The target is a LAGLIDADG homing endonuclease domain-containing protein from Borreliaceae.

Target sequence: MLSINGVRLYSLKEFQNILEDSYNLSISKNTISKKSKILKCAIRVDNRPYLLEDFCTYFLMDFRRPKPITNSIKETIQLRIEQAKKIMNRKSTKHEIQIVSKPIGHIL

Starting minibinder sequence: SPKVRALVESILEMIEYLPPSLQAEARRMLREAMQAGKNMVSALMRVDQEVHRMIFEYFRENRQ

Computed backbone of the complex, before any changes:
Amino acid sequence: MLSINGVRLYSLKEFQNILEDSYNLSISKNTISKKSKILKCAIRVDNRPYLLEDFCTYFLMDFRRPKPITNSIKETIQLRIEQAKKIMNRKSTKHEIQIVSKPIGHIL
Amino acid sequence: SPKVRALVESILEMIEYLPPSLQAEARRMLREAMQAGKNMVSALMRVDQEVHRMIFEYFRENRQ
């Protein structure tokens, strides 16, 4: 997990672990990667894809009730990413990038 | 506005995954955000985040 100015970013592997450990949903990293490209929901840091934690809901919803992804969902994702990036880029922050190895599913 | 429409439609879609009592709470939050005037987009984004959290907690408590 990266933390940039309080924004928590999860690698595809960490995101896979959250889905499995917290929700008993086993999805391969390749499937997560492919769906993230369709949803355009990854944030790239050092040319690596990361996901916000609450984007797990889009994968859980798809598992429970497979449906075509709507434009309203795609647009909302972009608004959420825009908001996250704005926070990550604030100049007054003293936050540093942190790599956290502990699972997050128990917190928030 | 396109942002408002996208947020409202997305929230309504996600609400359907909640049990009736949580749906009622989420719909109340949505109605209040729709009354926020010029802060409506920010208020709707907060409702979106809260509905995500409600879905998280519900699915975690009902992992079966």

The structures and binding effects described here, however plausible, were computed rather than measured.

Round 1 combined S10->Y in the binder's helix 1 with E57->L in helix 3, and predicted affinity decreased sharply. S10 had rested against target T76, while E57 had no lasting contact. The mutant could not be placed on the target with confidence. Tyrosine may have been too bulky for the space serine occupied, although the two mutations were not separated. The starting design remained the running best.

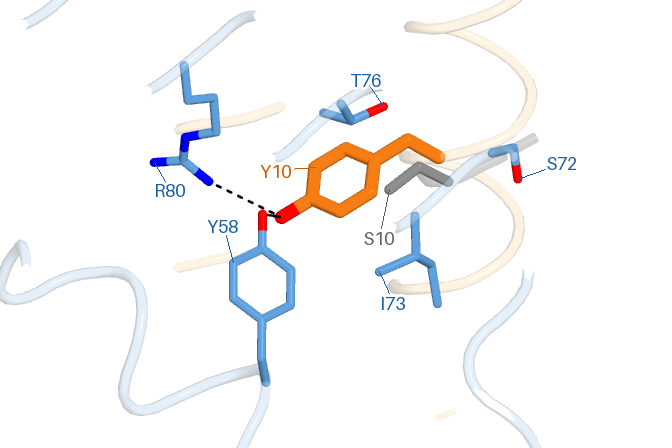
S10->Y near target S72, I73 and T76, with the old side chain gray, the new one orange and target residues blue. The close-ups each come from a single predicted structure, whose polar contacts are dashed; the text goes by what most predictions agree on, which may be fewer bonds.

Round 2 paired D48->N in helix 3 with R63->P in the loop beyond it. The predicted effect was positive. D48's salt bridge to target R80 and R63's hydrogen bond to the target D21 backbone gave way to glancing contacts, N48 with target T76 and P63 with target R64. Binder F56 left target E53, but binder N62 gained a backbone hydrogen bond to target R64. Proline restricts the backbone and may have settled the loop in a useful shape, though neither mutation was tested alone. Both were carried forward.

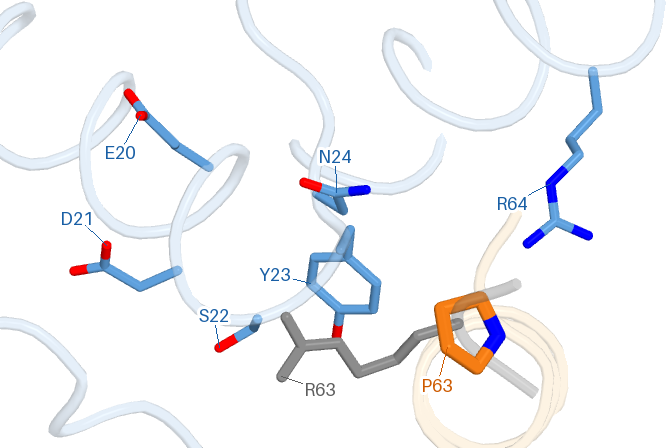
R63->P beside target D21, Y23, N24 and R64.

In round 3, Q49->M and I55->V, both in helix 3, gave a design far inferior by the score. Q49 had grazed target D54 and R80, and I55 had leaned on target T57; neither replacement held a steady contact. Binder A6, Y17 and M45 also lost interactions with target T76, R65 and L79, respectively. Such scattered losses suggest that the whole binder shifted, perhaps because the shorter valine no longer supported it. The pair was discarded.

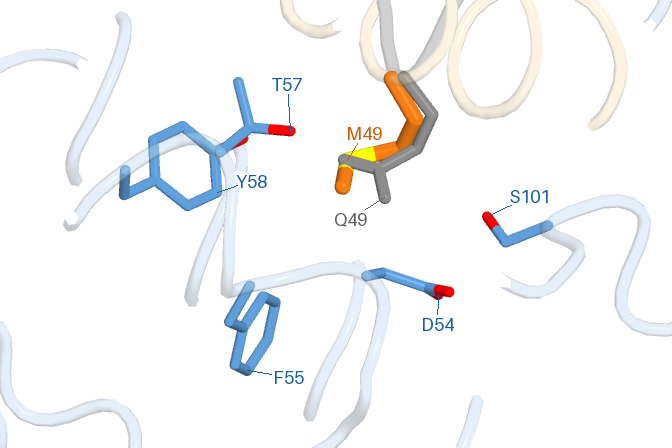
Q49->M near target D54, T57 and Y58, with the old binder laid onto the new pose.

Round 4 introduced K38->P in a binder loop, and predicted affinity was essentially unchanged. Neither lysine nor proline made lasting contact with the target, so there was probably little for the mutation to alter. K38 stayed.

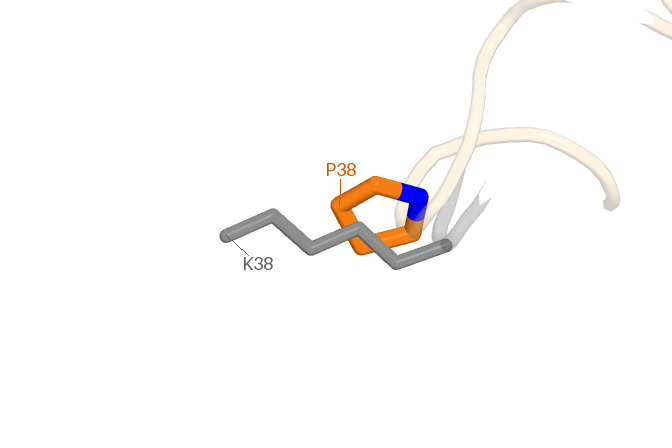
K38->P, with no target residue close enough to draw.

With F56->L in helix 3, round 5 increased predicted affinity. Phenylalanine had lain against target Y23, C56, T57 and L60, and leucine kept these contacts except for L60. The gain therefore did not come from reaching more of the target. A smaller hydrophobic side chain may simply have fitted this patch more comfortably than a rigid ring. L56 entered the running best.

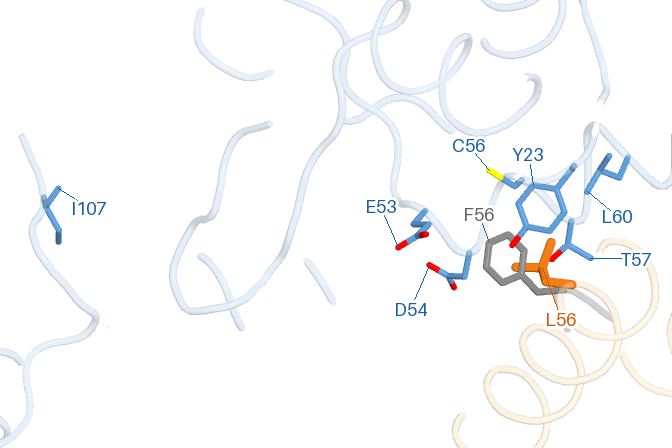
F56->L among target Y23, C56, T57 and L60.

Round 6 made Q49->M and F59->W in helix 3, and the result was superior by the score. M49 lay against target R80, as glutamine had. Where F59 had met only target L60 and R64, the larger indole of W59 also reached Y23, T57 and M61. Binder E16 gained a backbone hydrogen bond to target R65 and binder Y17 reached target K67, while binder M14 left target M61. Broader burial by tryptophan is the likelier explanation, although the round did not isolate it. Both mutations were kept.

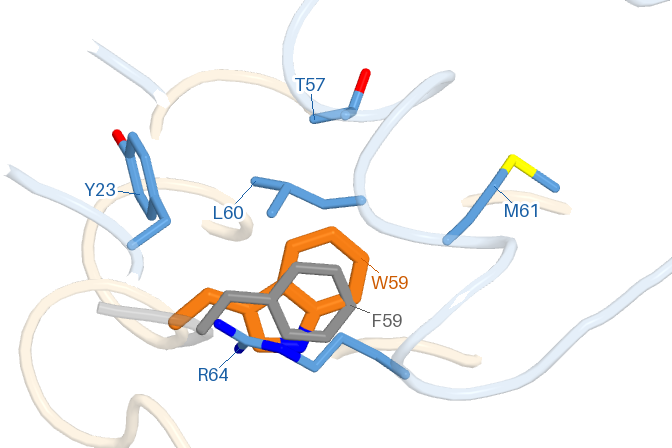
F59->W against target Y23, T57, L60, M61 and R64.

Round 7 tried E16->D in helix 1 with R60->K in helix 3; the predicted effect was neutral. D16 retained the backbone hydrogen bond to target R65 and added a salt bridge to target K67. K60 still touched target Y23 but lacked arginine's hydrogen bond to it. These changes may have cancelled, or each may have mattered little. Neither was adopted.

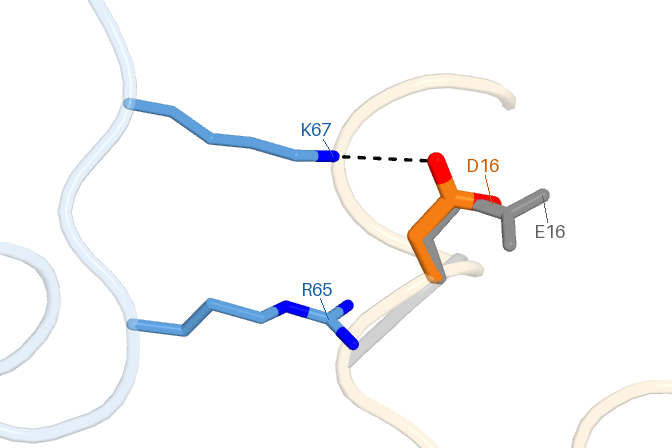
E16->D beside target R65 and K67.

In round 8, the helix 3 mutations M49->Q and H52->G decreased predicted affinity. H52 had nestled against target T57 and Y58, hydrogen bonding to both and to the target D54 backbone. Glycine offered only a backbone hydrogen bond to T57. Q49 merely brushed target D54, R80 and Q83, whereas methionine had sat against R80. Losing histidine's polar network, together with glycine's tendency to loosen helices, plausibly explains the decline. The running best stood.

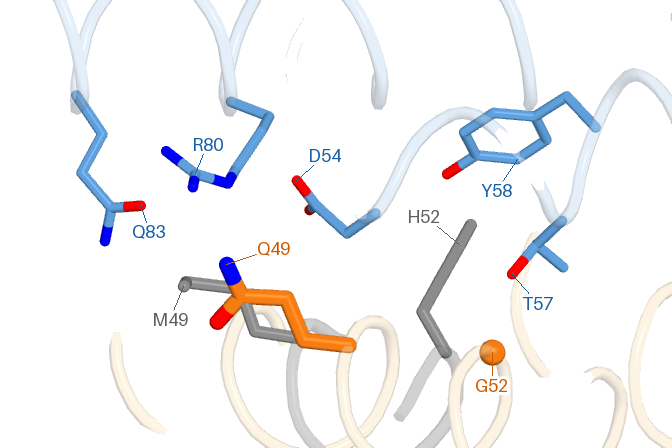
H52->G and M49->Q near target D54, T57, Y58 and R80.

Round 9 brought M45->H in helix 3 and N62->H in the following loop, leaving the design about level by the score. H45 preserved methionine's contacts with target L79 and Q83 but not with R80. H62 kept the backbone hydrogen bond to target R64, an interaction that need not depend on the side chain. The mutations were not retained.

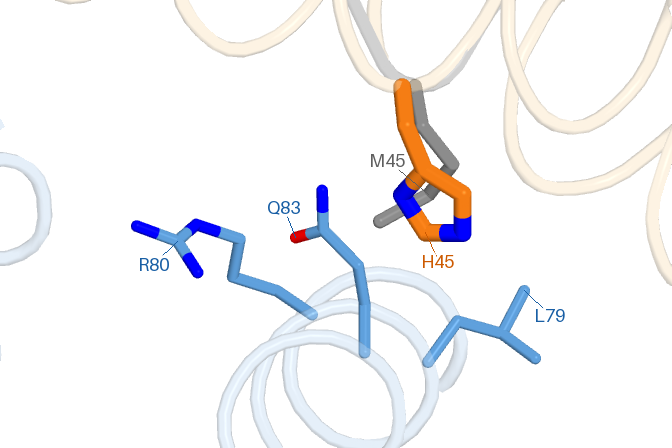
M45->H beside target L79, R80 and Q83.

Round 10 combined W59->R in helix 3 with P63->I in the loop, and the predicted effect was negative. Of the target patch that tryptophan had covered, R59 touched only L60, and binder R60 lost its hydrogen bond to target Y23. I63 settled against target Y23 and N24, which proline had only skimmed. A flexible, charged arginine was probably a poor substitute for a broad ring, particularly beside target R64, though losing proline may have contributed. Both mutations were rejected.

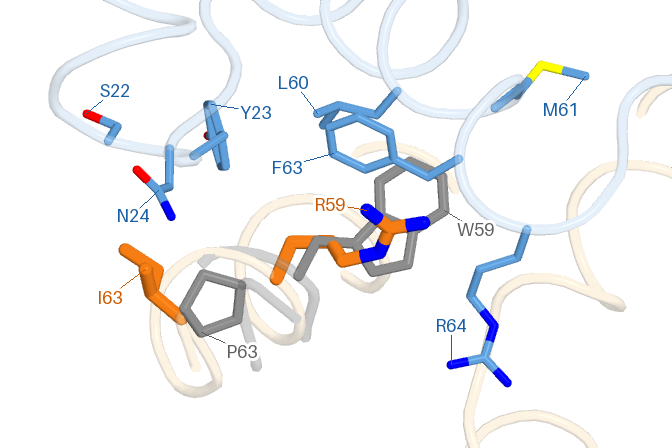
W59->R and P63->I near target Y23, N24, L60 and R64.

Round 11 made the helix 3 reversion L56->F, which was inferior by the score. In the running best, leucine met target Y23, D54, C56 and T57. Phenylalanine kept Y23 and T57 but exchanged the others for E53. This agreed with round 5 in suggesting that leucine's shape suited the site better, and L56 remained.

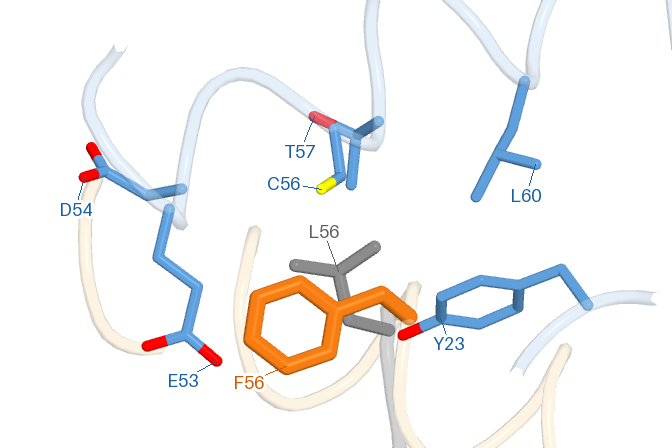
L56->F among target Y23, E53, D54, C56 and T57.

When round 12 placed L56->D and R60->K in helix 3, predicted affinity decreased. D56 still touched target Y23 and T57 and hydrogen bonded to the latter, but lost target D54 and C56. K60 added contact with target S22 while giving up the hydrogen bond to target Y23. Since K60 had been tolerated in round 7, aspartate was the likelier cause: its charge would be costly to bury near the acidic target E53 and D54. The pair was dropped.

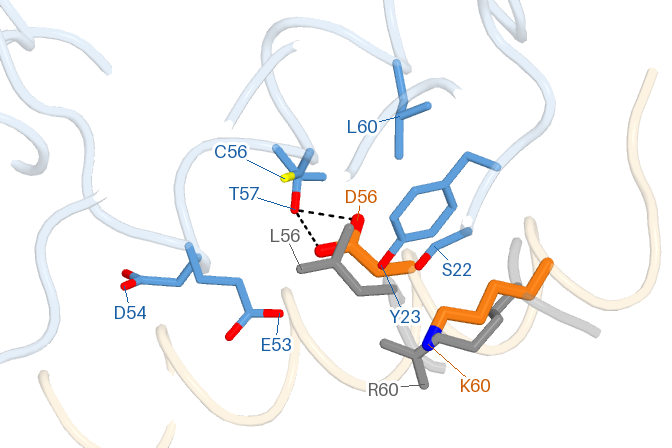
L56->D and R60->K near target S22, Y23, D54 and T57.

Round 13 joined Y17->E in helix 1 to H52->V in helix 3, with a negative predicted effect. Y17 had spread across target M61, R65 and K67 and hydrogen bonded to the R65 backbone; E17 engaged only R65, albeit with a salt bridge. V52 touched target D54 but could not reproduce histidine's hydrogen bonds. Removing either ring could account for the result, and the running best was unchanged.

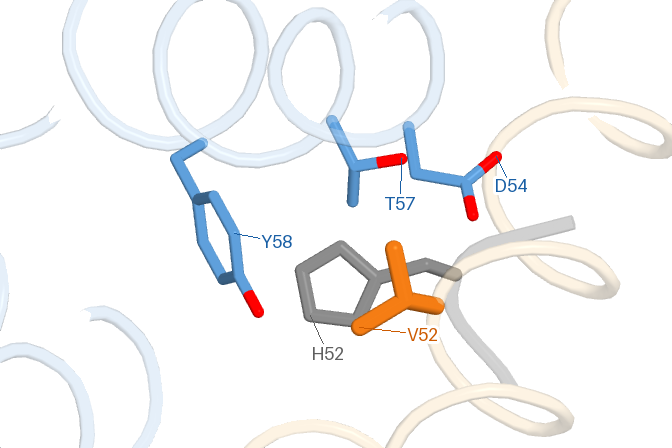
H52->V beside target D54, T57 and Y58.

Round 14 restored two starting residues through M49->Q in helix 3 and P63->R in the loop. Predicted affinity held about steady. Q49 kept the contact with target R80 and hydrogen bonded to target Q83. R63 replaced proline's light contacts with packing against target Y23 and N24 and hydrogen bonds to target D21 and N24. The extra bonds brought no evident benefit, and the apparent tolerance of Q49 pointed again to W59 as the source of the gain in round 6. M49 and P63 stayed.

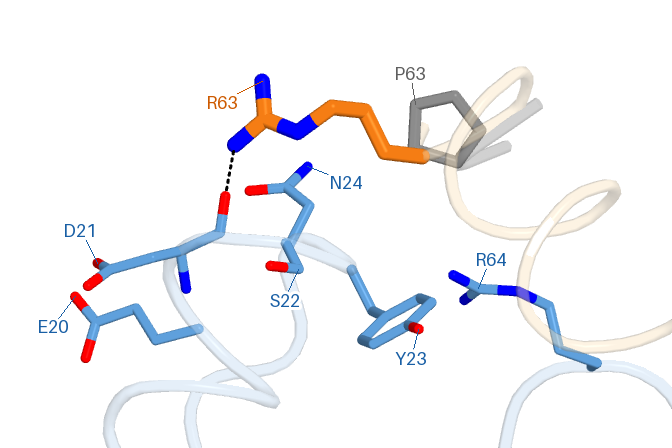
P63->R near target D21, Y23 and N24.

In round 15, M45->W and R60->V, both in helix 3, proved inferior by the score. W45 retained target L79 and R80 and traded Q83 for T76, while V60 touched target Y23 without arginine's hydrogen bond. Binder L7, E9 and M49 lost interactions with target L79, S72 and R80, respectively. Tryptophan may have crowded its neighbours, but valine's share could not be separated. Neither mutation was carried forward.

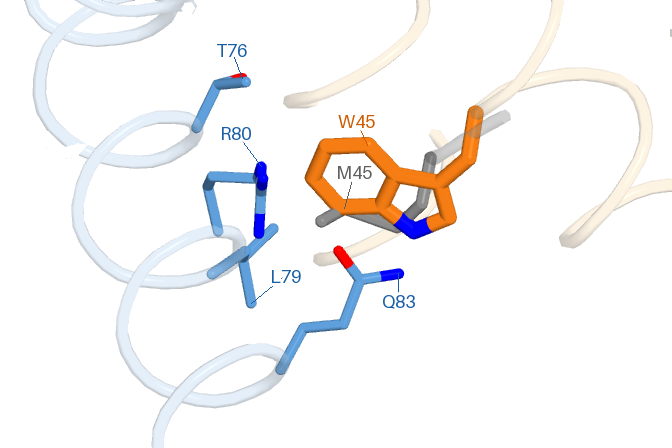
M45->W among target T76, L79, R80 and Q83.

Round 16 coupled E13->S in helix 1 with L56->F in helix 3, and the predicted effect was strongly negative. E13 had touched and hydrogen bonded to target T70; S13 instead made a backbone hydrogen bond to target K67. F56 gained target E53 but lost D54 and T57. Because L56->F alone had cost less in round 11, glutamate's reach to the target loop probably mattered too. The design was set aside.

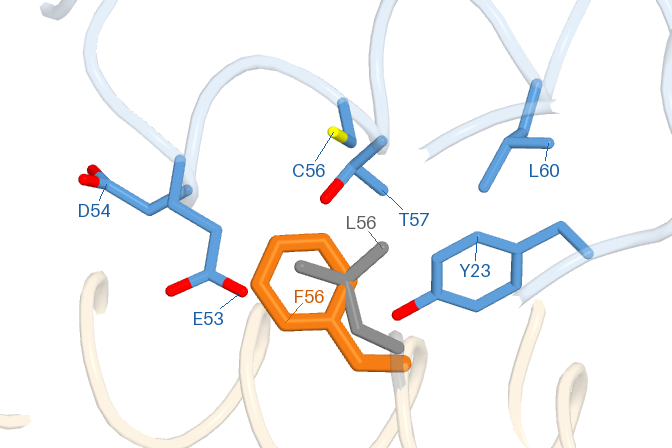
L56->F beside target Y23, E53, C56 and T57.

Round 17 tested E16->D alone in helix 1, and the design was comparable by the score. As in round 7, aspartate kept the backbone hydrogen bond to target R65 and added a salt bridge to target K67. Salt bridges exposed to water often contribute little, which may have been the case here. E16 was retained.

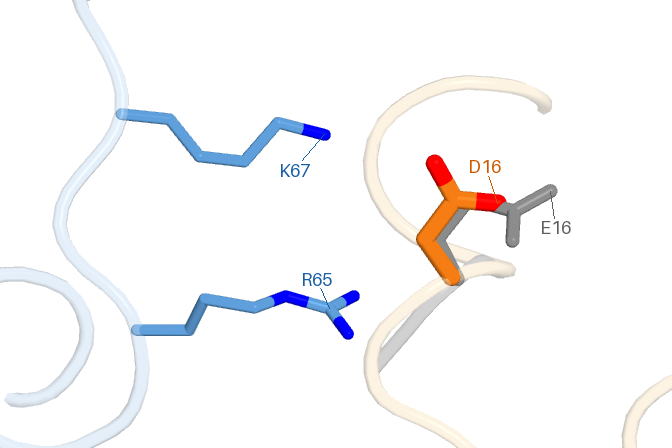
E16->D with target R65 and K67.

In round 18, S10->A in helix 1 left predicted affinity much the same. Serine had fitted against target S72, I73 and T76, and alanine kept I73 and T76. The hydroxyl appeared dispensable; taken with round 1, this suggested that small size mattered more than polarity. S10 stayed.

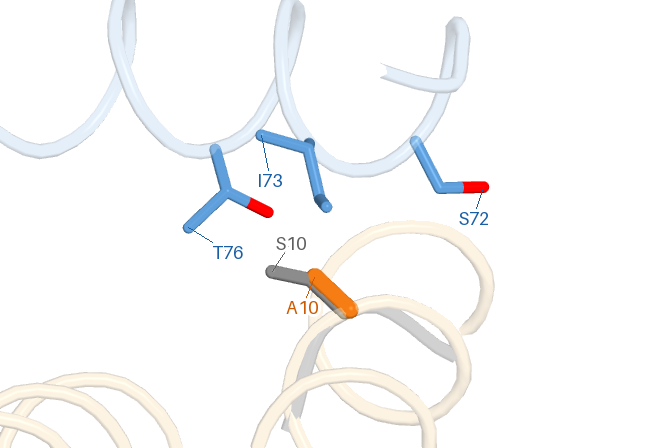
S10->A against target S72, I73 and T76.

The best design overall was the one from round 6, carrying D48->N, Q49->M, F56->L, F59->W and R63->P. It was far superior to the starting design by the score, and its interface was predicted with confidence.

Its sequence: SPKVRALVESILEMIEYLPPSLQAEARRMLREAMQAGKNMVSALMRVNMEVHRMILEYWRENPQ

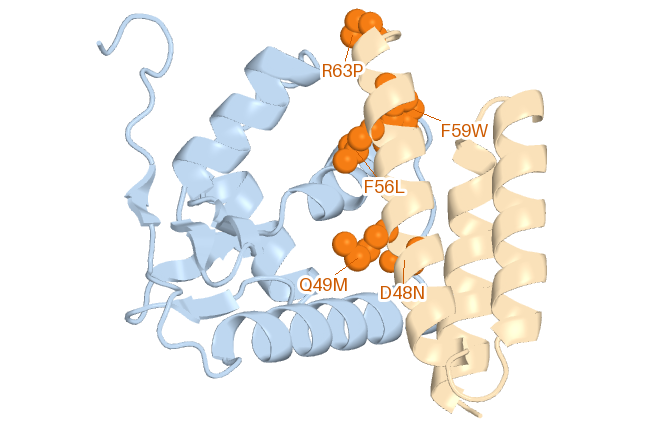
The whole final complex, with the target pale blue, the binder pale orange and side chains that differ from the start as orange spheres.

Against this target, the predictions favor a binder whose helix 3 matches side chain size to each site. Position 56, facing target Y23, C56 and T57, did better with leucine than with phenylalanine, the most directly tested preference, and probably disfavors aspartate. Evidence from paired mutations supports a broad tryptophan at 59, spanning target Y23, L60, M61 and R64, a hydrogen-bonding histidine at 52 for target D54, T57 and Y58, and isoleucine at 55. Along helix 1, the predictions appear to favor a small residue at 10 against target T76, glutamate at 13 reaching target T70, and tyrosine at 17 across target M61 and R65.

Binder positions 16, 38 and 62 tolerated the substitutions tried, and added salt bridges brought no evident predicted gain. The changes to avoid, with the caution that each came with a second mutation, are large aromatic side chains at 10 or 45, charges at 56 or 59, and smaller replacements at 13, 17, 52 or 55.